# Reading the interface between a minibinder and a peptidase-domain protein

The target, from a Bacillota peptidase S8/S53 domain-containing protein: MKKIKIGIIDGYYRNDEEKNIITVNNSKIQNINNFHTKIILDLIKNKLGDSCERNIEFVILPILNLNNFGELRDLYWALEKCLLMDVDIINVSLGTNRVIKNKIIDKLIGELKKKGC

The starting binder, 65 residues long: MEKITEEEAMEIIEELLEQYAEKLVEEKEEDFFYFTEIIGRKGTIAIAIYNEDDKIKKETIELEE

Co-folded model of the target and the binder:
Amino acid sequence: MKKIKIGIIDGYYRNDEEKNIITVNNSKIQNINNFHTKIILDLIKNKLGDSCERNIEFVILPILNLNNFGELRDLYWALEKCLLMDVDIINVSLGTNRVIKNKIIDKLIGELKKKGC
Amino acid sequence: MEKITEEEAMEIIEELLEQYAEKLVEEKEEDFFYFTEIIGRKGTIAIAIYNEDDKIKKETIELEE
Repeated sequence: MKKIKIGIIDGYYRNDEEKNIITVNNSKIQNINNFHTKIILDLIKNKLGDSCERNIEFVILPILNLNNFGELRDLYWALEKCLLMDVDIINVSLGTNRVIKNKIIDKLIGELKKKGC
Repeated sequence: MEKITEEEAMEIIEELLEQYAEKLVEEKEEDFFYFTEIIGRKGTIAIAIYNEDDKIKKETIELEE
């Protein structure tokens, strides 16, 4: 049975000891594990326990730098990669201490629906 | 746990990220906004959690194909 591929569009994360994590290269992003990205992965892994490795393959698509800033064209790049790699579930998460502009949120939702399965 | 469907995986991710976001927004106090979106083959779940007037607010949108 095919594993569920979950595309994590966030910061960089890599751990060579975890066989079910594939990190896509993005030369714009430093190869330093992002804390937020690790938390997202750990939440899922801790919930699923041993069945995570059997059922889930994570595809990490780094678009956020160490300050958790990213560009919209990098989001388009990540969405395109998810389609090419036949990702089943795409997750985009972000937090900010500033007001998030409605235009960015609306555009993100619209673009993800157009790129969806 | 033997086998997980795509729909079950989306529900698990939704619950985990919702709980994480609520805890994070509660810890940050003012002007913090957390947005997460989960896109599957059958639909999309988008959740925004934020502080407003010293209360945690949650907006959830479910879109189906």

The binder's first strand pairs with the target strand running from Ile89 to Thr96, and its side chains reach a target helix bearing Ile105, Leu108, Ile109 and Leu112. The binder's first helix lies across a mostly nonpolar surface that includes target Ile6, Ile39, Leu43, Ile44 and Ile89. An adjoining target loop carries the acidic Asp86 and Asp88.

All structures and effects on binding here are computed, not measured. Each candidate makes one or more swaps in the running best, which is initially the starting binder.

## M10V

Binder Met10, in the first helix, rests against target Ile89. Would you estimate that M10V strengthens, weakens or preserves binding?

Result: It greatly weakens predicted binding. Val10 still touches Ile89, so the contacts alone do not explain the drop. Valine's shorter reach and poorer fit to a helix may both contribute.

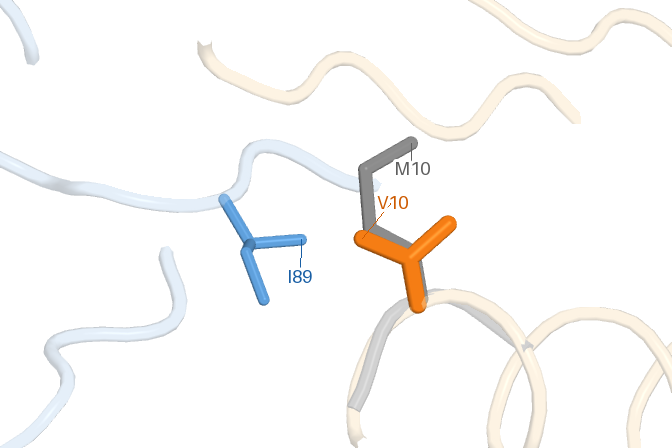
M10V beside target Ile89, with the old side chain gray, the new one orange and the target's residues blue. Dashes in these pictures mark polar contacts in a single prediction; the text goes by what most predictions agree on, which may be fewer bonds.

## F33E, F35A and E65N

In the binder's first strand, Phe33 touches target Thr96 and Ile105, while Phe35 meets Leu94, Ile105, Leu108 and Ile109. The binder's terminal Glu65 has no steady partner. Is this trio an upgrade?

Result: No, it is predicted to be a sideways move and is not kept. Glu33 meets target Val99, Ala35 loses the ring's packing, and Asn65 only grazes the target. Both strand positions retain their backbone hydrogen bonds, which may explain the tolerance, although the swaps could also offset one another.

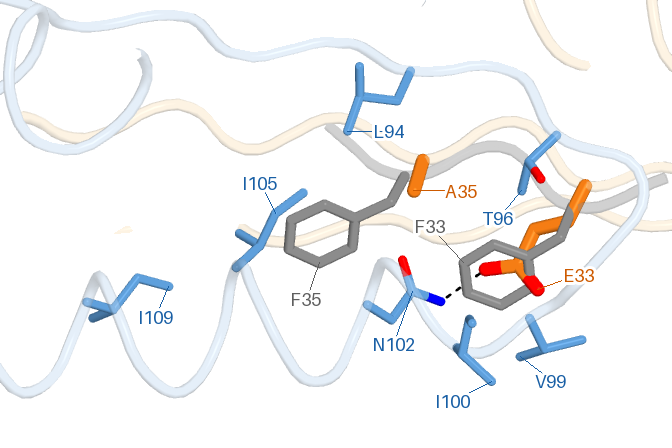
F33E and F35A with target residues including Leu94, Thr96, Val99, Ile105 and Ile109.

## R41L

Binder Arg41, in a loop, forms salt bridges with target Asp86 and Asp88. Does the R41L candidate bind more tightly than the running best?

Result: No, predicted binding is far weaker, and the binder cannot be placed reliably. Leucine has no charge to pair with the aspartates, so the swap probably removes an electrostatic anchor.

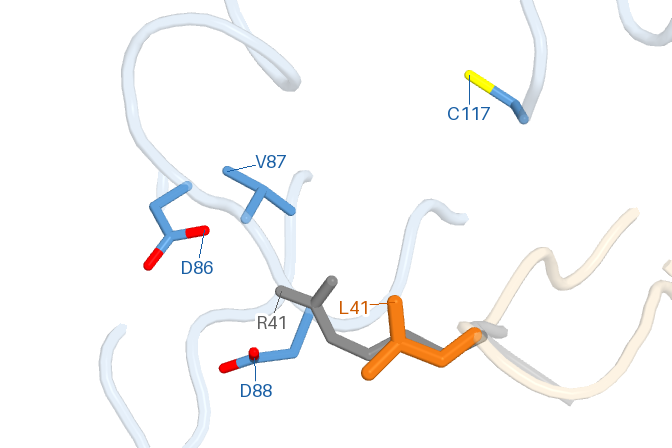
R41L with target Asp86, Val87, Asp88 and Cys117.

## E6K, F35M and L63D

Binder Glu6, in the first helix, touches target Ile89 near the like-charged Asp88. Binder Phe35 sits among target Leu94, Ile105, Leu108 and Ile109, and binder Leu63, in the third strand, meets target Lys113. Is this version a better binder?

Result: No, it is predicted to be a much poorer one, with no dependable bound arrangement. Losing an aromatic ring and turning a leucine into an acid could cost packing, but no single swap can be blamed.

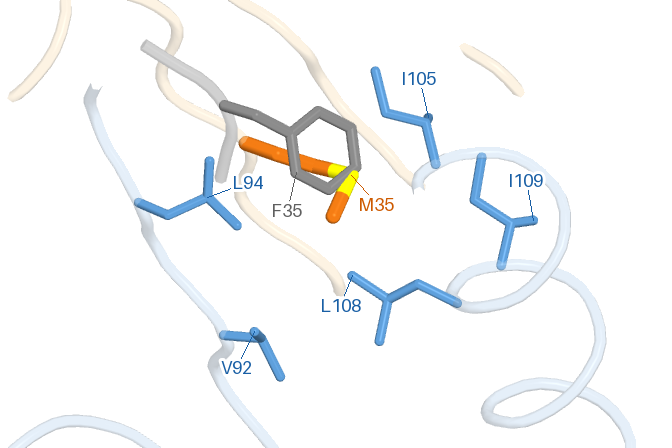
F35M laid onto the earlier design's pose, with target Val92, Leu94, Ile105, Leu108 and Ile109.

## K3E

Lys3, in the binder's opening loop, touches target Met1. True or false: the K3E candidate binds less tightly than the running best.

Result: False; modelled binding is roughly equal, and Lys3 stays. Glu3 merely brushes target Asn55. Tolerance of a charge reversal suggests that the positive charge here contributes little.

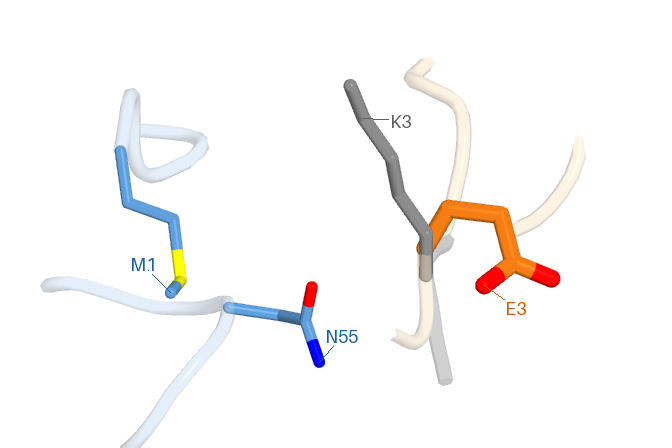
K3E with target Met1 and Asn55.

## D31S, I38E and G40N

These binder residues make only glancing contacts: loop Asp31 with target Thr96 to Arg98, strand Ile38 with target Ile89 to Asn91, and loop Gly40 with target Asp88. Do the swaps improve complementarity?

Result: No, predicted binding worsens sharply, and the binder's placement becomes uncertain. A charge at position 38 or the loss of glycine's flexibility might disturb the pairing strand, but the effects cannot be separated.

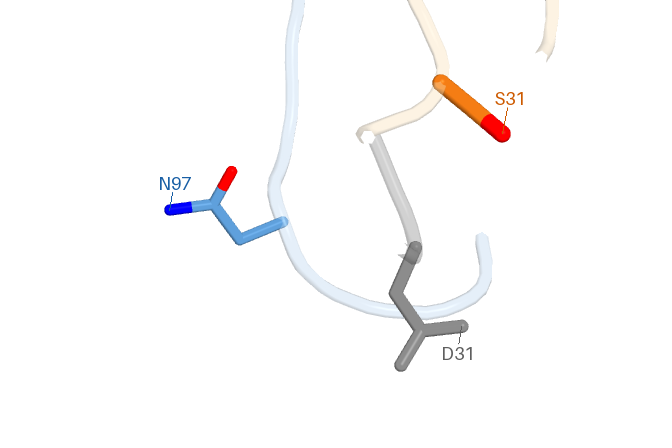
D31S laid onto the earlier design's pose, with target Asn97.

## K3S, F32Q and T36S

Binder Lys3 touches target Met1, and the binder's loop residue Phe32 covers target Gly95 to Asn97. On the binder's strand, Thr36 hydrogen-bonds to target Asn91 and Ser93. What is your estimate: stronger, weaker or preserved binding?

Result: Much weaker, by this prediction, with no trustworthy pose. Ser36 retains a hydroxyl but favors strands less than threonine, and Gln32 lacks the flat ring. Either might matter, though neither is tested alone.

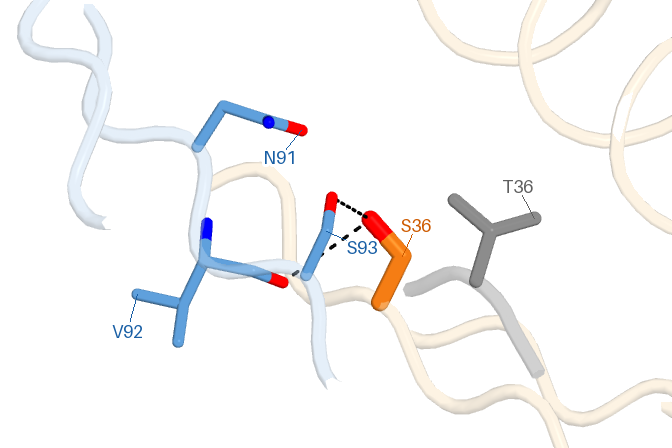
T36S with target Asn91, Val92 and Ser93.

## K3L

This swap makes binder Lys3, the loop neighbor of target Met1, nonpolar. Is K3L an upgrade over the running best?

Result: No, it is a predicted downgrade. Leu3 touches target Met1 and Asn55, and binder Ile12 gains target Leu48, but binder Ile4 loses its packing against Asn55. The leucine may draw the loop away from a more useful arrangement.

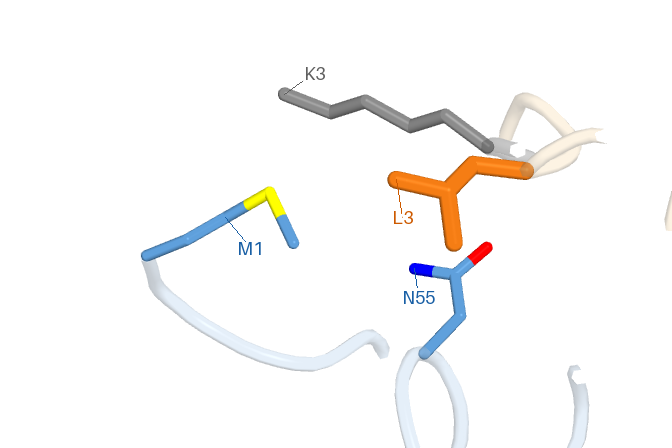
K3L with target Met1 and Asn55.

## I39Y

Binder Ile39, in the first strand, pairs its backbone with target Ile90 and nestles against Ile90 and Leu112. Does the I39Y candidate bind more tightly?

Result: No, computed binding is weaker. Tyr39 keeps those contacts, but binder Glu37 loses touch with target Leu112. The bulkier, partly polar side chain may crowd a space that suits isoleucine.

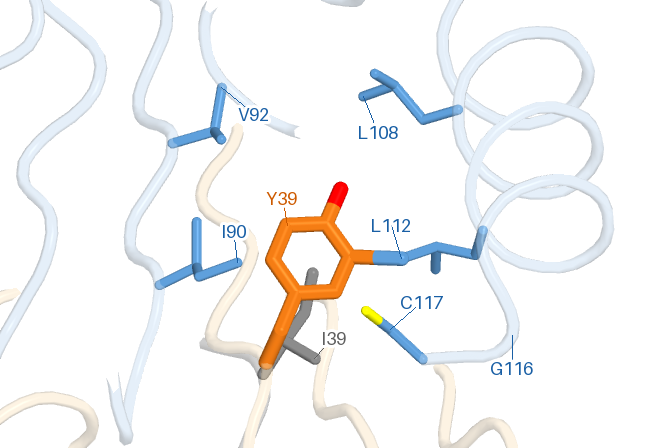
I39Y with target residues including Ile90, Val92, Leu108 and Leu112.

## A48L

Binder Ala48 lies in the second strand and makes no consistent target contact. Is the A48L version a better binder than the running best?

Result: Yes, it is predicted to be better and becomes the running best. Leu48 has no steady target partner either. Binder Ile4 gains target Ile56, however, and binder Phe33 trades target Ile105 for Arg98. The benefit seems indirect, perhaps through fuller packing within the binder.

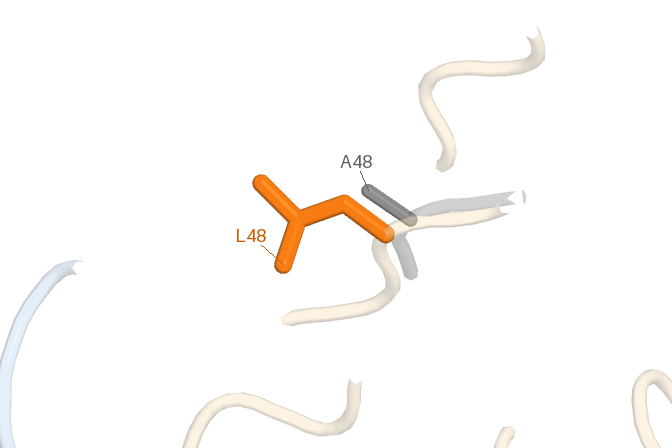
A48L, with no target residue close enough to be drawn.

## E37I

Binder Glu37, midway along the pairing strand, hydrogen-bonds through its backbone to target Asn91 and Val92. True or false: adding E37I to the A48L design loosens binding.

Result: True, it is expected to bind less tightly. Ile37 keeps the Val92 bond and reaches target Leu108, but loses the Asn91 bond. The added nonpolar contact may not repay a small change in strand geometry.

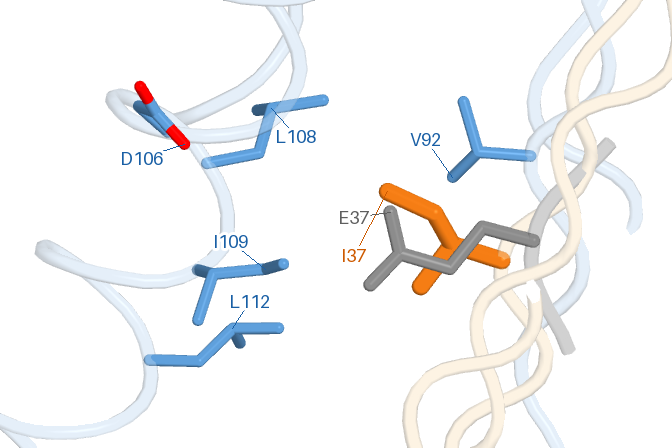
E37I with target Val92, Asp106, Leu108, Ile109 and Leu112.

## I4K

Ile4, in the binder's opening loop, lies against the target's Ile4, Asn55 and Ile56, and its backbone bonds to Asn55. Do you expect I4K to strengthen, weaken or preserve binding?

Result: It weakens predicted binding severely. Lys4 finds no lasting contact, and binder Glu2 also loses its backbone bond to target Asn55. A charged side chain probably suits this largely nonpolar patch poorly, releasing the loop.

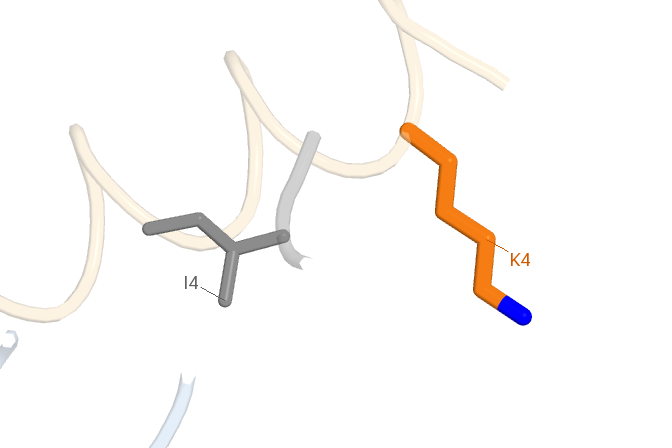
I4K with the old binder laid onto the new pose and no target residue close enough to be drawn.

## M10R

This swap puts a long, charged side chain where the binder's helical Met10 meets target Ile89. Does M10R strengthen, weaken or preserve binding?

Result: It weakens it greatly, by this prediction. Arg10 scarcely reaches Ile89, and binder Glu2 loses its bond to target Asn55. Taken with M10V, this suggests that the position needs both reach and nonpolar character.

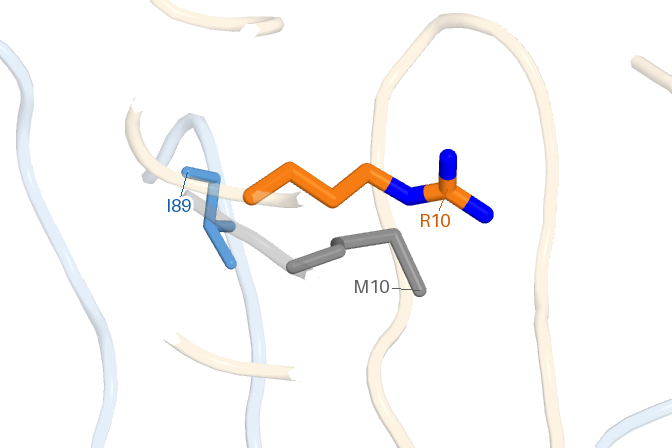
M10R with target Ile89.

## M10P

Here proline replaces binder Met10, again opposite target Ile89. Is M10P an upgrade?

Result: No, it is a steep predicted downgrade, and no convincing complex emerges. Proline lacks the backbone hydrogen that a helix relies on, so it probably distorts the helix as well as removing methionine's reach.

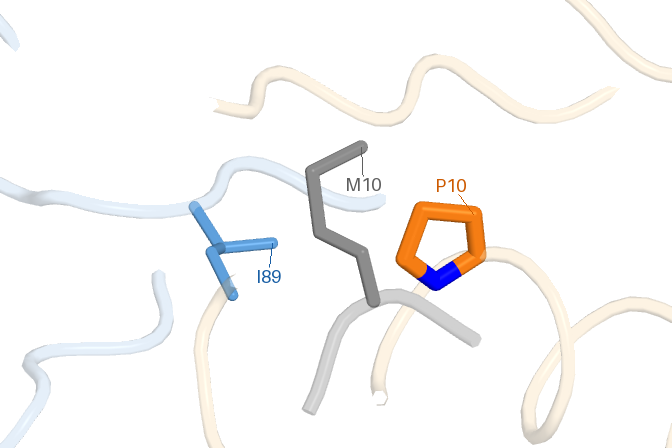
M10P laid onto the earlier design's pose, with target Ile89.

## E6A, A9L and F33E

In the binder's first helix, Glu6 touches target Ile89 near Asp88, and Ala9 grazes target Ile4 and Ile89. Binder Phe33 pairs with target Thr96 and leans on Arg98. Does this candidate bind more tightly?

Result: Yes, predicted binding is tighter, and all three swaps join A48L in the running best. Leu9 fits among target Ile4, Ile6, Ile56 and Ile89, while Ala6 removes a negative charge near Asp88. Glu33 keeps the backbone pairing and contacts target Thr96 and Lys101, although the binder's opening loop loses its bonds to target Asn55. Filling a nonpolar hollow and easing repulsion are plausible reasons, but no swap is isolated.

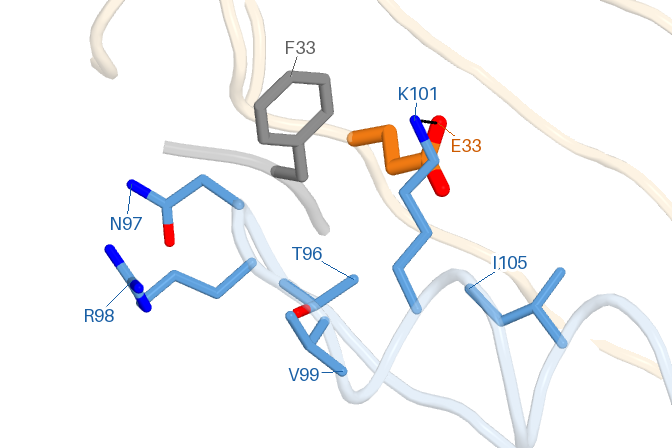
F33E with target residues including Thr96, Arg98, Lys101 and Ile105.

## E14A, F35Y and R41K

Binder Glu14, in the first helix, has no regular target partner. Binder Phe35 meets target Ile105, Leu108 and Ile109, and binder Arg41 engages both the aspartates and the backbone of the target's acidic loop. Is this version a better binder?

Result: No, the two are predicted to be on par, so the running best stands. Ala14 remains uninvolved, and Tyr35 preserves the ring's contacts. Lys41 loses the bonds to the target backbone but keeps both salt bridges. Beside R41L, this suggests that positive charge is the main requirement there.

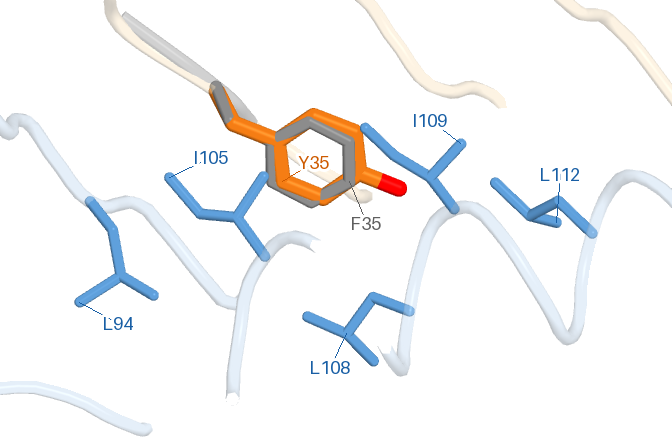
F35Y with target Leu94, Ile105, Leu108, Ile109 and Leu112.

## E37W

In the running best, binder Glu37 bonds through its backbone to target Asn91 and Val92 and touches Leu112. True or false: the E37W candidate binds less tightly.

Result: True, modelled binding is weaker. Trp37 contacts target Leu79, Val92, Leu108 and Leu112, yet both it and binder Thr36 lose their bonds to target Asn91. As with E37I, extra packing appears to come at the expense of the strand's hydrogen bonding.

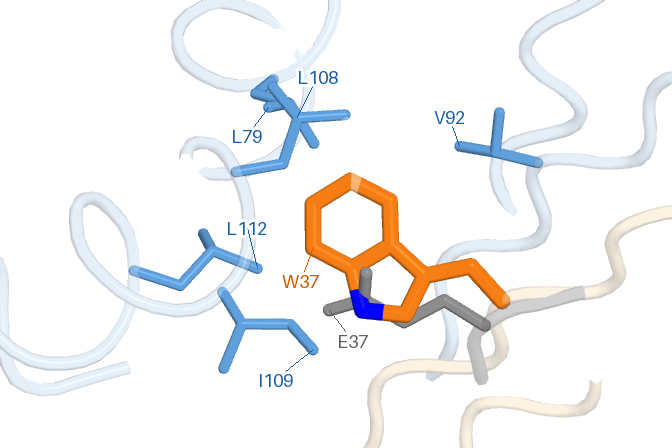
E37W with target Leu79, Val92, Leu108, Ile109 and Leu112.

## What this target wants

The best design overall carries E6A, A9L, F33E and A48L. It is predicted to bind far better than the start, with a confidently modelled interface.

Its sequence: MEKITAEELMEIIEELLEQYAEKLVEEKEEDFEYFTEIIGRKGTIAILIYNEDDKIKKETIELEE

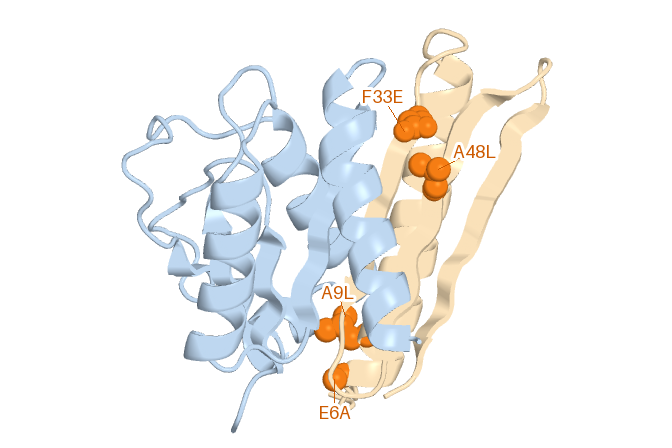
The whole final complex, with the target pale blue, the binder pale orange and the side chains that differ from the start as orange spheres.

The predictions favor a binder strand whose positions 33, 35, 37 and 39 pair with the target backbone, supported by binder Tyr34 bonding to target His36 and binder Thr36 to target Asn91 and Ser93. Side chains at 33 and 35 show some latitude in combined swaps. Glutamate at 37 fares better than isoleucine or tryptophan, and isoleucine at 39 better than tyrosine.

Elsewhere on the binder, they favor nonpolar Ile4 and Met10 and a positive charge at 41, facing target Asp86 and Asp88. Small, neutral Ala6, space-filling Leu9 and Glu33 are favored as a group, and Leu48 helps from outside the interface.

They argue against positive charge at binder positions 4 and 10, valine or proline at 10, leucine at 3 or 41, and added packing that costs the hydrogen bonds to target Asn91.